Interviewer: The target is a DUF7662 domain-containing protein from Chloroflexota, with this sequence: MMAGKYTPLENYLRDLPTTQREITLSFQQIEKILNSNLPSSAYEDRRWWDHEKEGNHVNGRSWTNAGWKIDEVNFKKEQVKLVRVG

The starting nanobody is: QWQLVESGGGLVQAGGSLRLSCTASGFTVSTVSMGWYRQTAGNEREWVAFIPRDGSTNYADSVKGRFTISRDNAKNTVYLQMNSLKPEDTAVYYCAATWTSGGTRYEYWGQGTPVTVSS

Predicted starting complex, target first:
């Protein structure tokens, strides 16, 4: 099965113009894209956003599969900046 | 059969405004991501404005604050309102649909509408 909880975010990122090199998304915008709430750890813990390749991190696969990586997480503003890999 | 038809291009004085239209047939503009791009001779096409399915817009830095992308679902049309035009905005403007299915990104392009901004 190719669909997962975070597939809508993967698709959103893949749809972006190929020459767009960065994007900042609020946590609330991500929830709108997912049509689902983020877990409390996403709001509180940088490690949720770090794709450390430990365990089964389905959220990290969504942006990594789309060719993006996390650049900065701002918990005060509830925003994440992503940058395109390559 | 899918079709994207751009219109509204032409000659305009610097400081003026134009509204470009992109009307789709064969698909519904709210089911895909839509964007405006522009190209000058000898250069690669650059993105200008983008409206994904969720409606949250984004813009290239060079047009931010001057251009607005919008979507009219009833008319199956996407617009680019271009204000405070500069000679540097002279280009052929293209409308494009993008979507991802099964992990693959797809694109469909319009024919382009030329815009000339004179000083």
């Amino acid at each position: 099965m190719m669909a997962g909880k975070y597939t809508p975010l993967e698709n959103y990122l893949r749809d972006l113009p190929t020459t767009q090199r960065e994007i900042t998304l609020s946590f609330q915008q991500i929830e709108k894209i997912l049509n689902s709430n983020l877990p409390s750890s996403a709001y509180e813990d940088r490690r949720w956003w770090d794709h450390e390749k430990e365990g089964n991190h389905v959220n990290g696969r969504s942006w990594t599969n789309a060719g993006w990586k996390i650049d900065e997480v701002n918990f005060k503003k509830e925003q994440v900046k992503l940058v395109r890999v390559g | 059969q899918w079709q994207l038809v751009e219109s509204g291009g032409g000659l305009v004085q610097a400081g003026g405004s134009l509204r470009l239209s992109c009307t789709a047939s064969g698909f519904t503009v709210s089911t895909v991501s839509m964007g405006w791009y522009r190209q000058t001779a000898g250069n690669e096409r650059e993105w200008v404005a983008f409206i994904p399915r969720d409606g949250s817009t984004n813009y290239a830095d060079s047009v931010k604050g001057r251009f607005t992308i919008s979507r009219d679902n009833a008319k199956n049309t996407v617009y680019l309102q271009m204000n405070s035009l500069k000679p540097e905005d002279t280009a052929v403007y293209y409308c494009a649909a993008t979507w991802t299915s099964g992990g693959t990104r797809y694109e469909y392009w319009g024919q382009g509408t030329p815009v000339t901004v004179s000083s």

Designer: Every structure and binding effect discussed here is predicted by computation, not measured.

Interviewer: With each chain numbered sequentially, the first candidate changes the binder's threonine 98 to tyrosine and threonine 100 to glutamate. What happens?

Designer: Both sit in the CDR3 loop and hydrogen-bond to target Asp15, and Thr100 also rests against target Asn11 and Arg14. Predicted affinity decreases sharply, and no reliable binding pose emerges. Glutamate may repel the aspartate and tyrosine may crowd it, but their effects can't be separated.

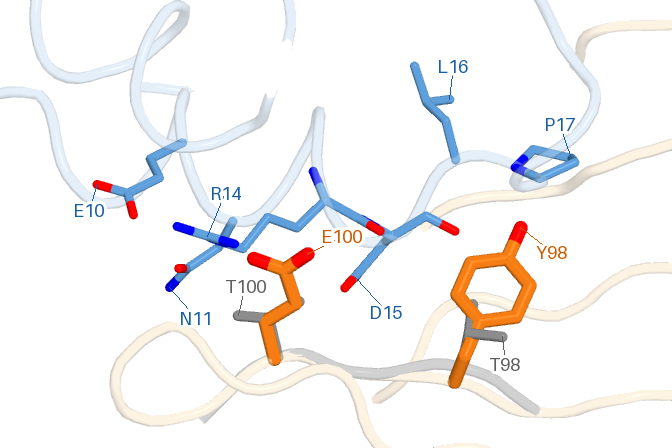
Threonine 98 to tyrosine and threonine 100 to glutamate, overlaid on the parent's pose near target Arg14 and Asp15, with old side chains gray, new ones orange and target residues blue. Here and below, any dashes link polar atoms that lie close in one sampled model; the text goes by what most predictions agree on, which may be fewer bonds.

Interviewer: What about serine 33 to tyrosine with glycine 103 to aspartate?

Designer: Ser33, in CDR1, touches and hydrogen-bonds to target Asp15, while the backbone of Gly103, in CDR3, bonds to target Arg14. There is a large decrease in predicted affinity. The binder's placement becomes uncertain, perhaps because a ring can't fit where serine does, or because the loop needs glycine's flexibility.

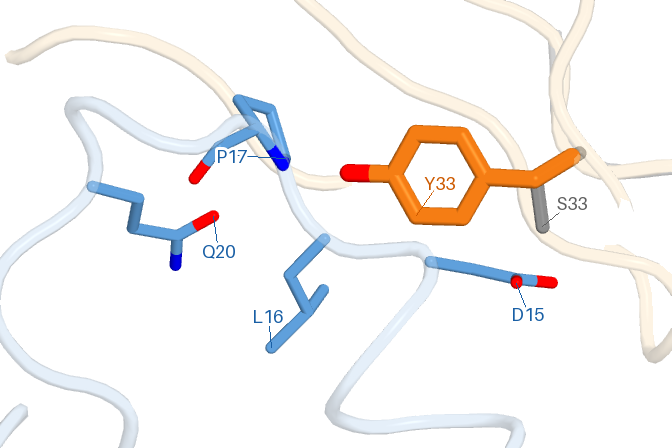
Serine 33 to tyrosine, overlaid on the parent's pose near target Asp15, Leu16 and Pro17.

Interviewer: And glycine 102 to tyrosine with glycine 103 to asparagine?

Designer: Gly102 has no lasting target contact, whereas Gly103 has that backbone bond to target Arg14. Predicted affinity decreases, leaving no dependable pose. Glycine allows backbone angles that other residues resist, so replacing both may distort CDR3.

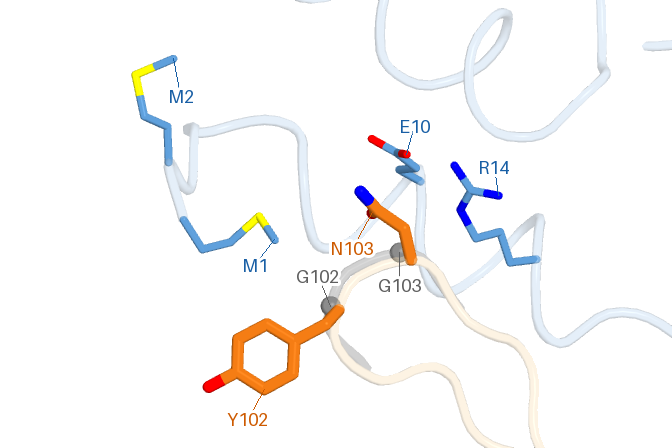
Glycine 102 to tyrosine and glycine 103 to asparagine, with target Met2, Glu10 and Arg14.

Interviewer: Suppose the only substitution is glycine 102 to methionine?

Designer: That glycine has no steady contact to lose, yet predicted affinity decreases and the pose is unresolved. Contacts don't explain this, though the loop's shape might.

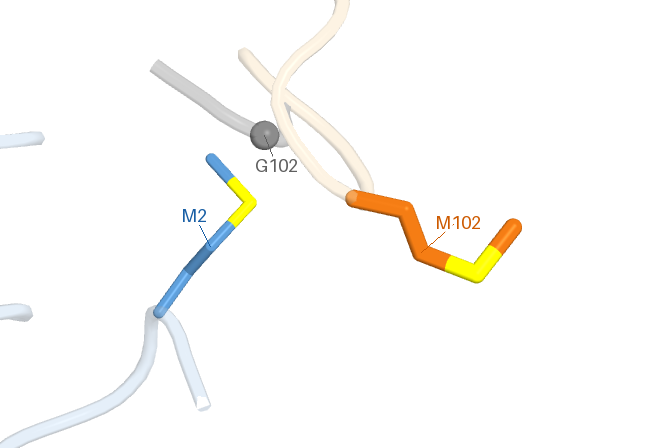
Glycine 102 to methionine, overlaid on the parent's pose beside target Met2.

Interviewer: How does threonine 100 to glutamine fare?

Designer: Thr100 holds target Asp15 through both its backbone and its side chain. Predicted affinity decreases steeply, with no trustworthy pose. Glutamine can donate hydrogen bonds too, but is probably too long to reproduce that close arrangement.

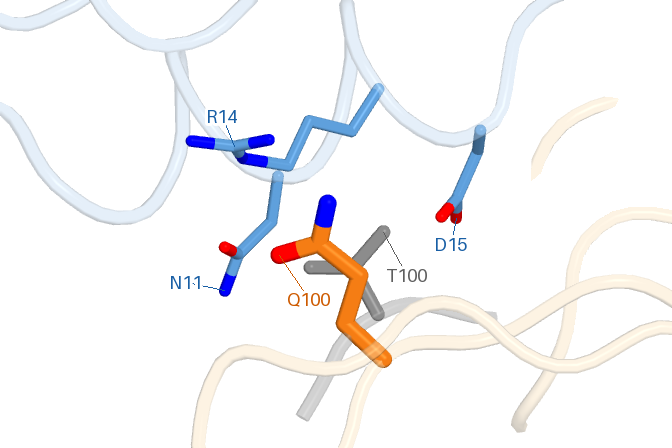
Threonine 100 to glutamine, overlaid on the parent's pose near target Asn11, Arg14 and Asp15.

Interviewer: In CDR2, what does proline 52 to glutamate do?

Designer: Pro52 lies against target Tyr12. This candidate shows a large decrease in predicted affinity and can't be placed with confidence. A compact nonpolar ring likely suits that aromatic neighbor, whereas glutamate would bring negative charge near target Asp15.

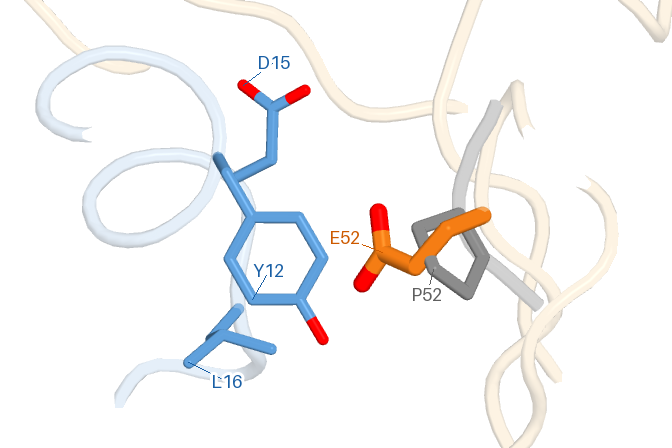
Proline 52 to glutamate, overlaid on the parent's pose near target Tyr12 and Asp15.

Interviewer: In the same loop, what about arginine 53 to serine and asparagine 58 to serine?

Designer: Arg53 forms a salt bridge with target Asp15, and Asn58 hydrogen-bonds to target Gln20. Predicted affinity is essentially unchanged, so the parent sequence stays. Ser53 has no stable contact, Ser58 only grazes target Gln20, and binder Ser33 lets go of target Asp15. The contacts don't explain why these losses cost so little.

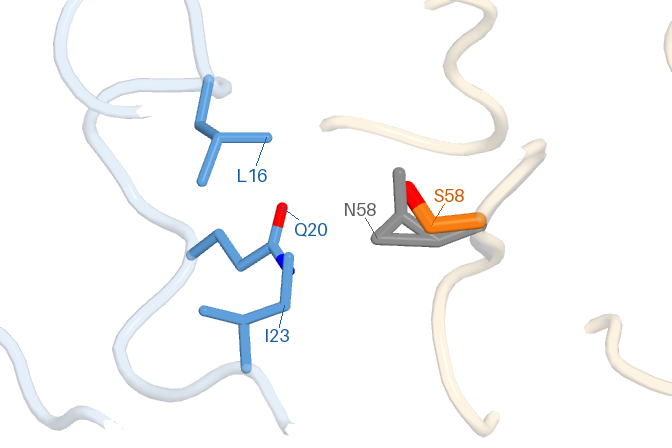
Asparagine 58 to serine, with target Leu16, Gln20 and Ile23.

Interviewer: What comes of threonine 98 to isoleucine?

Designer: Thr98 hydrogen-bonds to the backbone of target Asp15. Predicted affinity increases, and this becomes the parent sequence. Ile98 packs against that aspartate, while binder Arg105 gains a bond to its backbone and stops leaning on target Arg14. A branched nonpolar side chain may fill this spot better, with the arginine supplying the hydrogen bond instead.

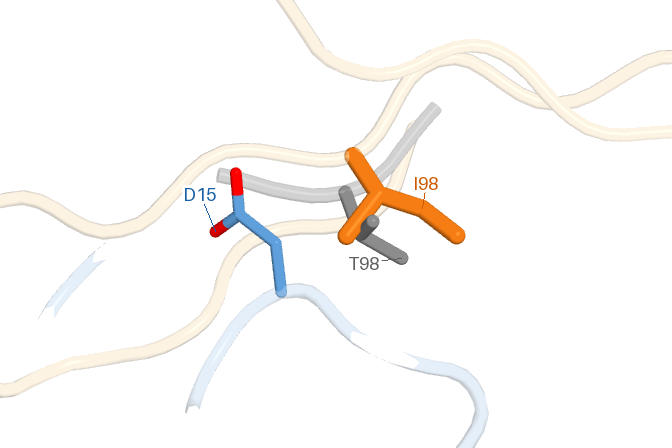
Threonine 98 to isoleucine, beside target Asp15.

Interviewer: From that parent, what about phenylalanine 50 to tyrosine with proline 52 to leucine?

Designer: Phe50, in CDR2, covers target Asp15, Leu16 and Pro17, and Pro52 meets target Tyr12. Predicted affinity decreases greatly. Tyr50 trades contact with target Asp15 for a hydrogen bond to target Gln20, and Leu52 still reaches target Tyr12. However, binder Ser56 and Arg105 lose their bonds to target Gln29 and Asp15 respectively, suggesting that the added bulk shifts the fit.

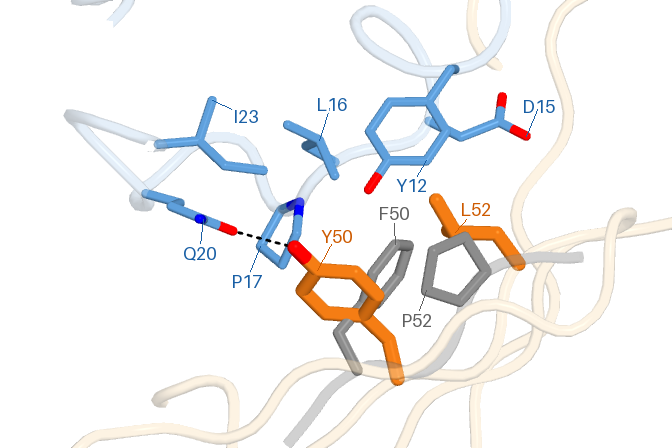
Phenylalanine 50 to tyrosine and proline 52 to leucine, with target Tyr12, Leu16, Pro17 and Gln20.

Interviewer: And isoleucine 98 to aspartate?

Designer: Ile98 rests on target Asp15. The decrease in predicted affinity is large, and no convincing pose remains. Repulsion between two neighboring carboxylates is the likely cause.

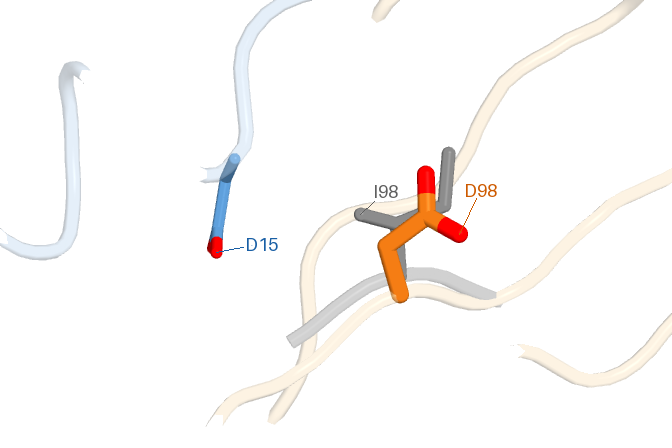
Isoleucine 98 to aspartate, overlaid on the parent's pose beside target Asp15.

Interviewer: How about serine 33 to isoleucine together with arginine 53 to serine?

Designer: Ser33 bonds to target Asp15, while Arg53 has no persistent contact in this parent. Predicted affinity decreases sharply, and the pose is uncertain. I suspect the lost hydroxyl or added bulk at 33, since Ser53 is tolerated in an earlier pair, but this candidate doesn't isolate it.

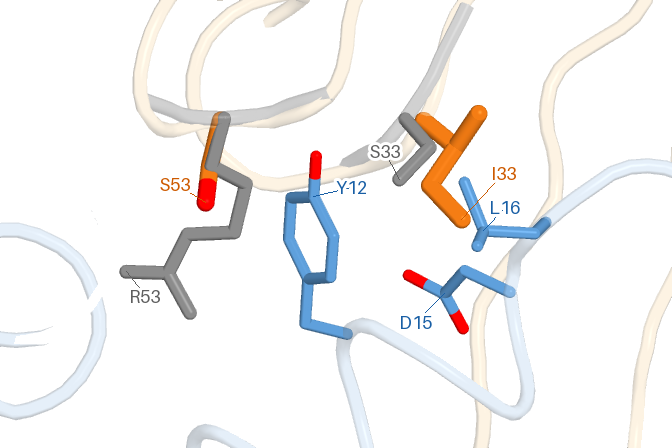
Serine 33 to isoleucine and arginine 53 to serine, overlaid on the parent's pose near target Tyr12 and Asp15.

Interviewer: What happens with threonine 100 to leucine?

Designer: Thr100 still touches target Asn11 and Arg14 and bonds to target Asp15. Predicted affinity decreases by a wide margin, without a settled pose. Leucine is larger and has no hydroxyl, so it probably fits this polar site poorly.

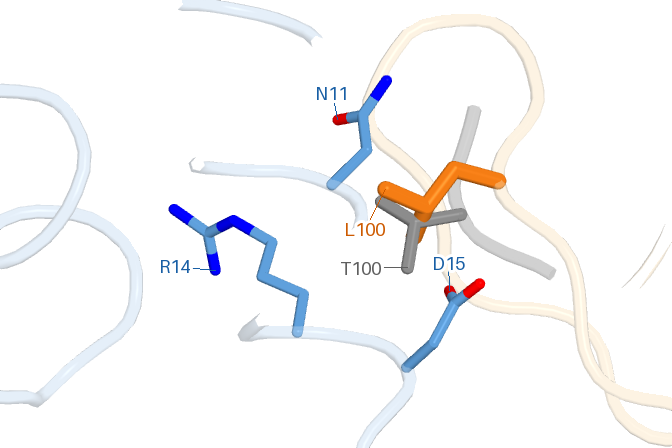
Threonine 100 to leucine, overlaid on the parent's pose near target Asn11, Arg14 and Asp15.

Interviewer: Further along CDR3, what about arginine 105 to asparagine?

Designer: Arg105 hydrogen-bonds to the backbone of target Arg14 and Asp15 and lies against target Thr18. A large decrease in predicted affinity follows, with no reliable placement. Asparagine is presumably too short to reach the same backbone oxygens.

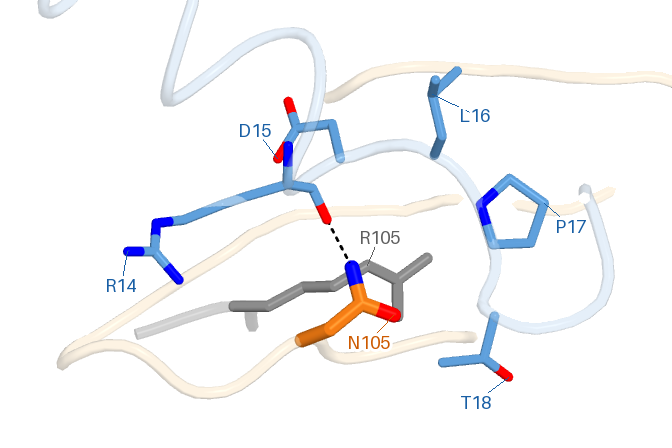
Arginine 105 to asparagine, with target Arg14, Asp15 and Thr18.

Interviewer: And isoleucine 98 to valine with threonine 100 to serine?

Designer: Both old residues contact target Asp15, and Thr100 also meets target Asn11 and Arg14. Predicted affinity increases, making this the new parent sequence. Val98 and Ser100 keep those contacts, hydrogen bonds included, and binder Arg105 settles against target Arg14 again. Each side chain is one carbon smaller, which may let the loop sit more snugly, though this pair alone can't show which matters.

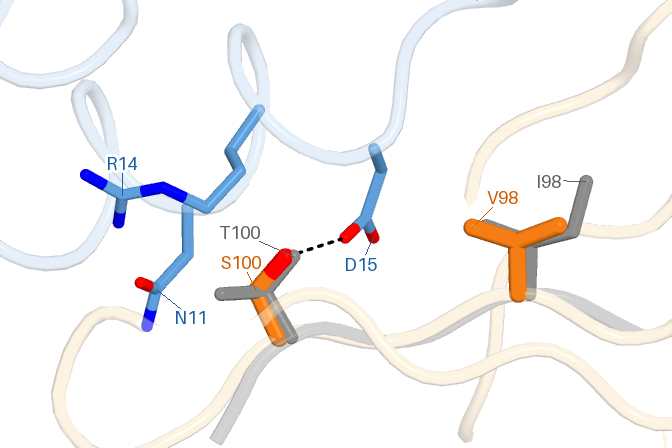
Isoleucine 98 to valine and threonine 100 to serine, with target Asn11, Arg14 and Asp15.

Interviewer: What follows from serine 33 to isoleucine with valine 98 to isoleucine?

Designer: Ser33 and Val98 both press against target Asp15, and the serine also hydrogen-bonds to it. Predicted affinity decreases steeply, and the binder has no clear pose. The pair may crowd the aspartate while removing one of its polar partners.

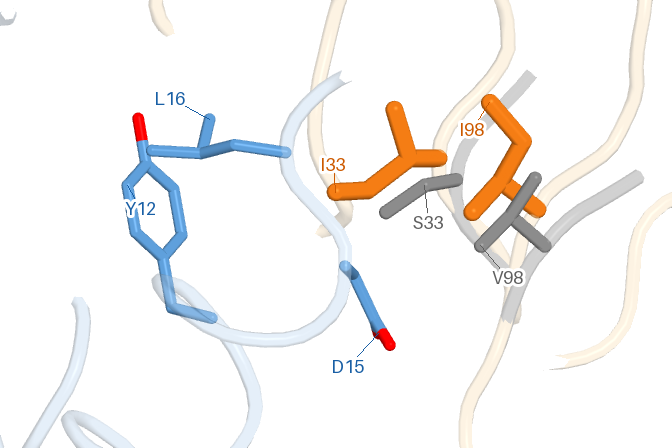
Serine 33 to isoleucine and valine 98 to isoleucine, with target Tyr12, Asp15 and Leu16.

Interviewer: And valine 98 to isoleucine alone?

Designer: Val98 sits against target Asp15. Predicted affinity holds about level, so the parent sequence keeps valine. Ile98 makes the same contact, and binder Asn58 regains a bond to target Gln20. This points to Ile33 as the cause of the preceding loss, and suggests that Ser100 supplies most of the gain before that.

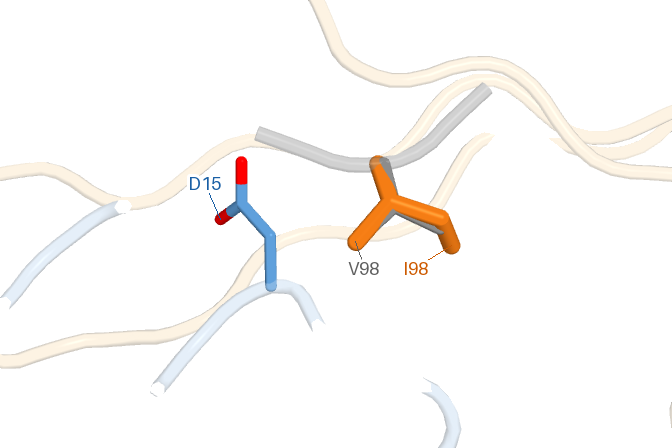
Valine 98 to isoleucine, beside target Asp15.

Interviewer: What about serine 100 to arginine and glycine 103 to arginine?

Designer: Ser100 bonds to target Asp15, while Gly103 now only brushes target Arg14. Predicted affinity decreases greatly. Arg100 forms a salt bridge with target Asp15 and a hydrogen bond to target Asn11, but Arg103 puts positive charge beside target Arg14. Binder Val98 also loses its packing, and binder Arg105 its bond to the backbone of target Arg14. Repulsion and crowding plausibly outweigh the new bridge.

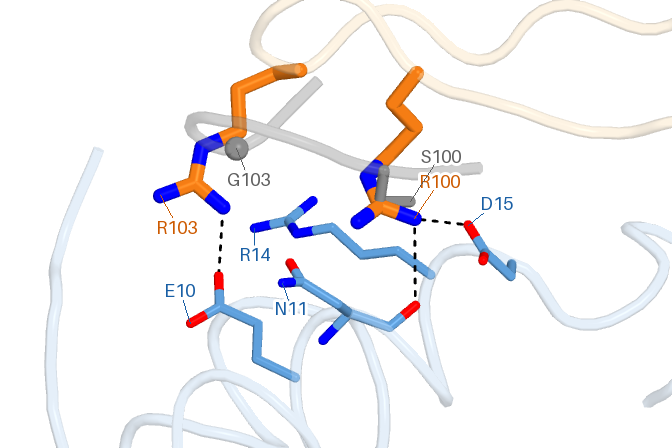
Serine 100 to arginine and glycine 103 to arginine, with target Asn11, Arg14 and Asp15.

Interviewer: How does asparagine 58 to glutamine do alongside glycine 103 to aspartate?

Designer: In this parent, Asn58 skims target Leu16, Gln20 and Ile23, and Gly103 hardly reaches target Arg14. Predicted affinity decreases. Gln58 bonds to target Gln20 and packs against target Ile23, but Asp103 makes no salt bridge. Binder Gly102 gains a backbone bond to target Arg14, while binder Ser56 loses its bond to target Gln29. These mixed changes offer no clear explanation.

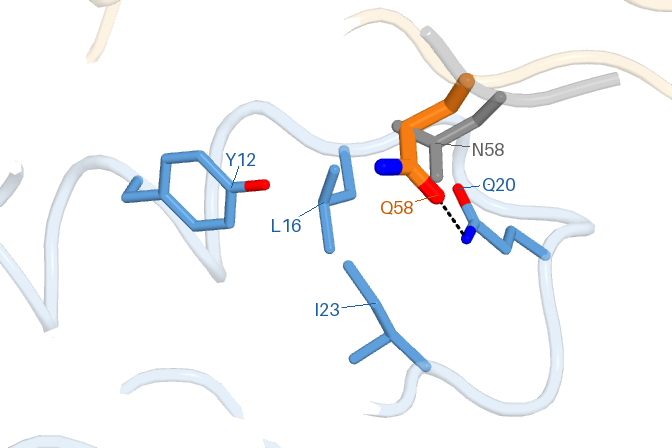
Asparagine 58 to glutamine, with target Leu16, Gln20 and Ile23.

Interviewer: And phenylalanine 50 to tyrosine with aspartate 54 to lysine?

Designer: Phe50 lies across target Asp15, Leu16 and Pro17, and the backbone of Asp54, in CDR2, bonds to target Lys32. Here predicted affinity decreases. Tyr50 keeps the packing and bonds to the backbone of target Asp15, but Lys54 makes only glancing contacts. Although binder Asn58 and Arg105 gain bonds, Ser33 releases target Asp15 and Ser56 loses its bond to target Tyr12. The new hydroxyl may displace Ser33, or target Lys32 may repel the new lysine.

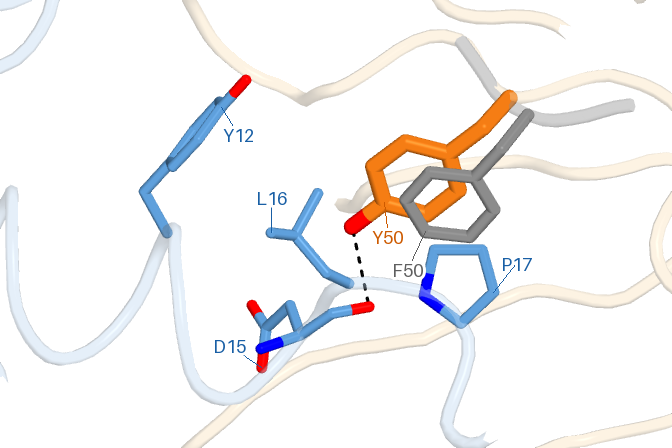
Phenylalanine 50 to tyrosine, with target Asp15, Leu16 and Pro17.

Interviewer: Which candidate comes out best overall?

Designer: The one that differs from the start by threonine 98 to valine and threonine 100 to serine. Its predicted affinity is far higher than the starting nanobody's, though confidence in the modelled interface is moderate. Its sequence is: QWQLVESGGGLVQAGGSLRLSCTASGFTVSTVSMGWYRQTAGNEREWVAFIPRDGSTNYADSVKGRFTISRDNAKNTVYLQMNSLKPEDTAVYYCAAVWSSGGTRYEYWGQGTPVTVSS

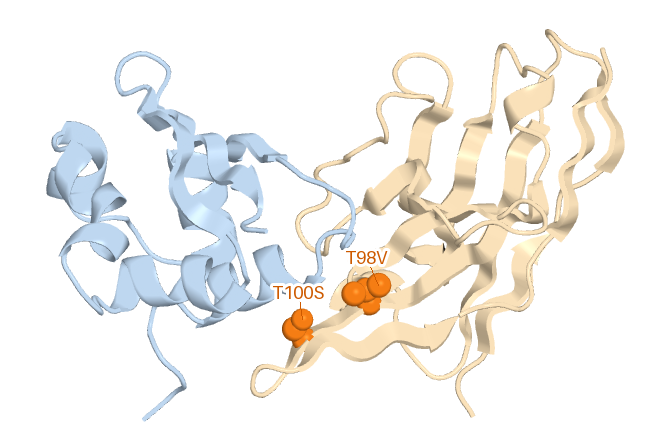
The whole final complex, with the target pale blue, the binder pale orange and the side chains that differ from the start as orange spheres.

Interviewer: So what does this target want from a binder?

Designer: The predictions favor a close fit around target Asp15. On the binder, that means small hydroxyl side chains at 33 and 100, valine or isoleucine at 98, and a long arginine at 105 to reach the target's backbone. Around these, Phe50 and framework Trp47 cover target Pro17, Pro52 meets target Tyr12, and Asp54 and Ser56 add hydrogen bonds, though Trp47 and Ser56 are never varied.

They also favor keeping glycine at 102 and probably 103, and disfavor larger residues at 33 or 100, acidic ones at 52 or 98, and shortening 105. Tyrosine at 50 appears only in pairs, both with lower predicted affinity. An extra hydrogen bond or salt bridge is not expected to help if it disturbs the fit around that aspartate.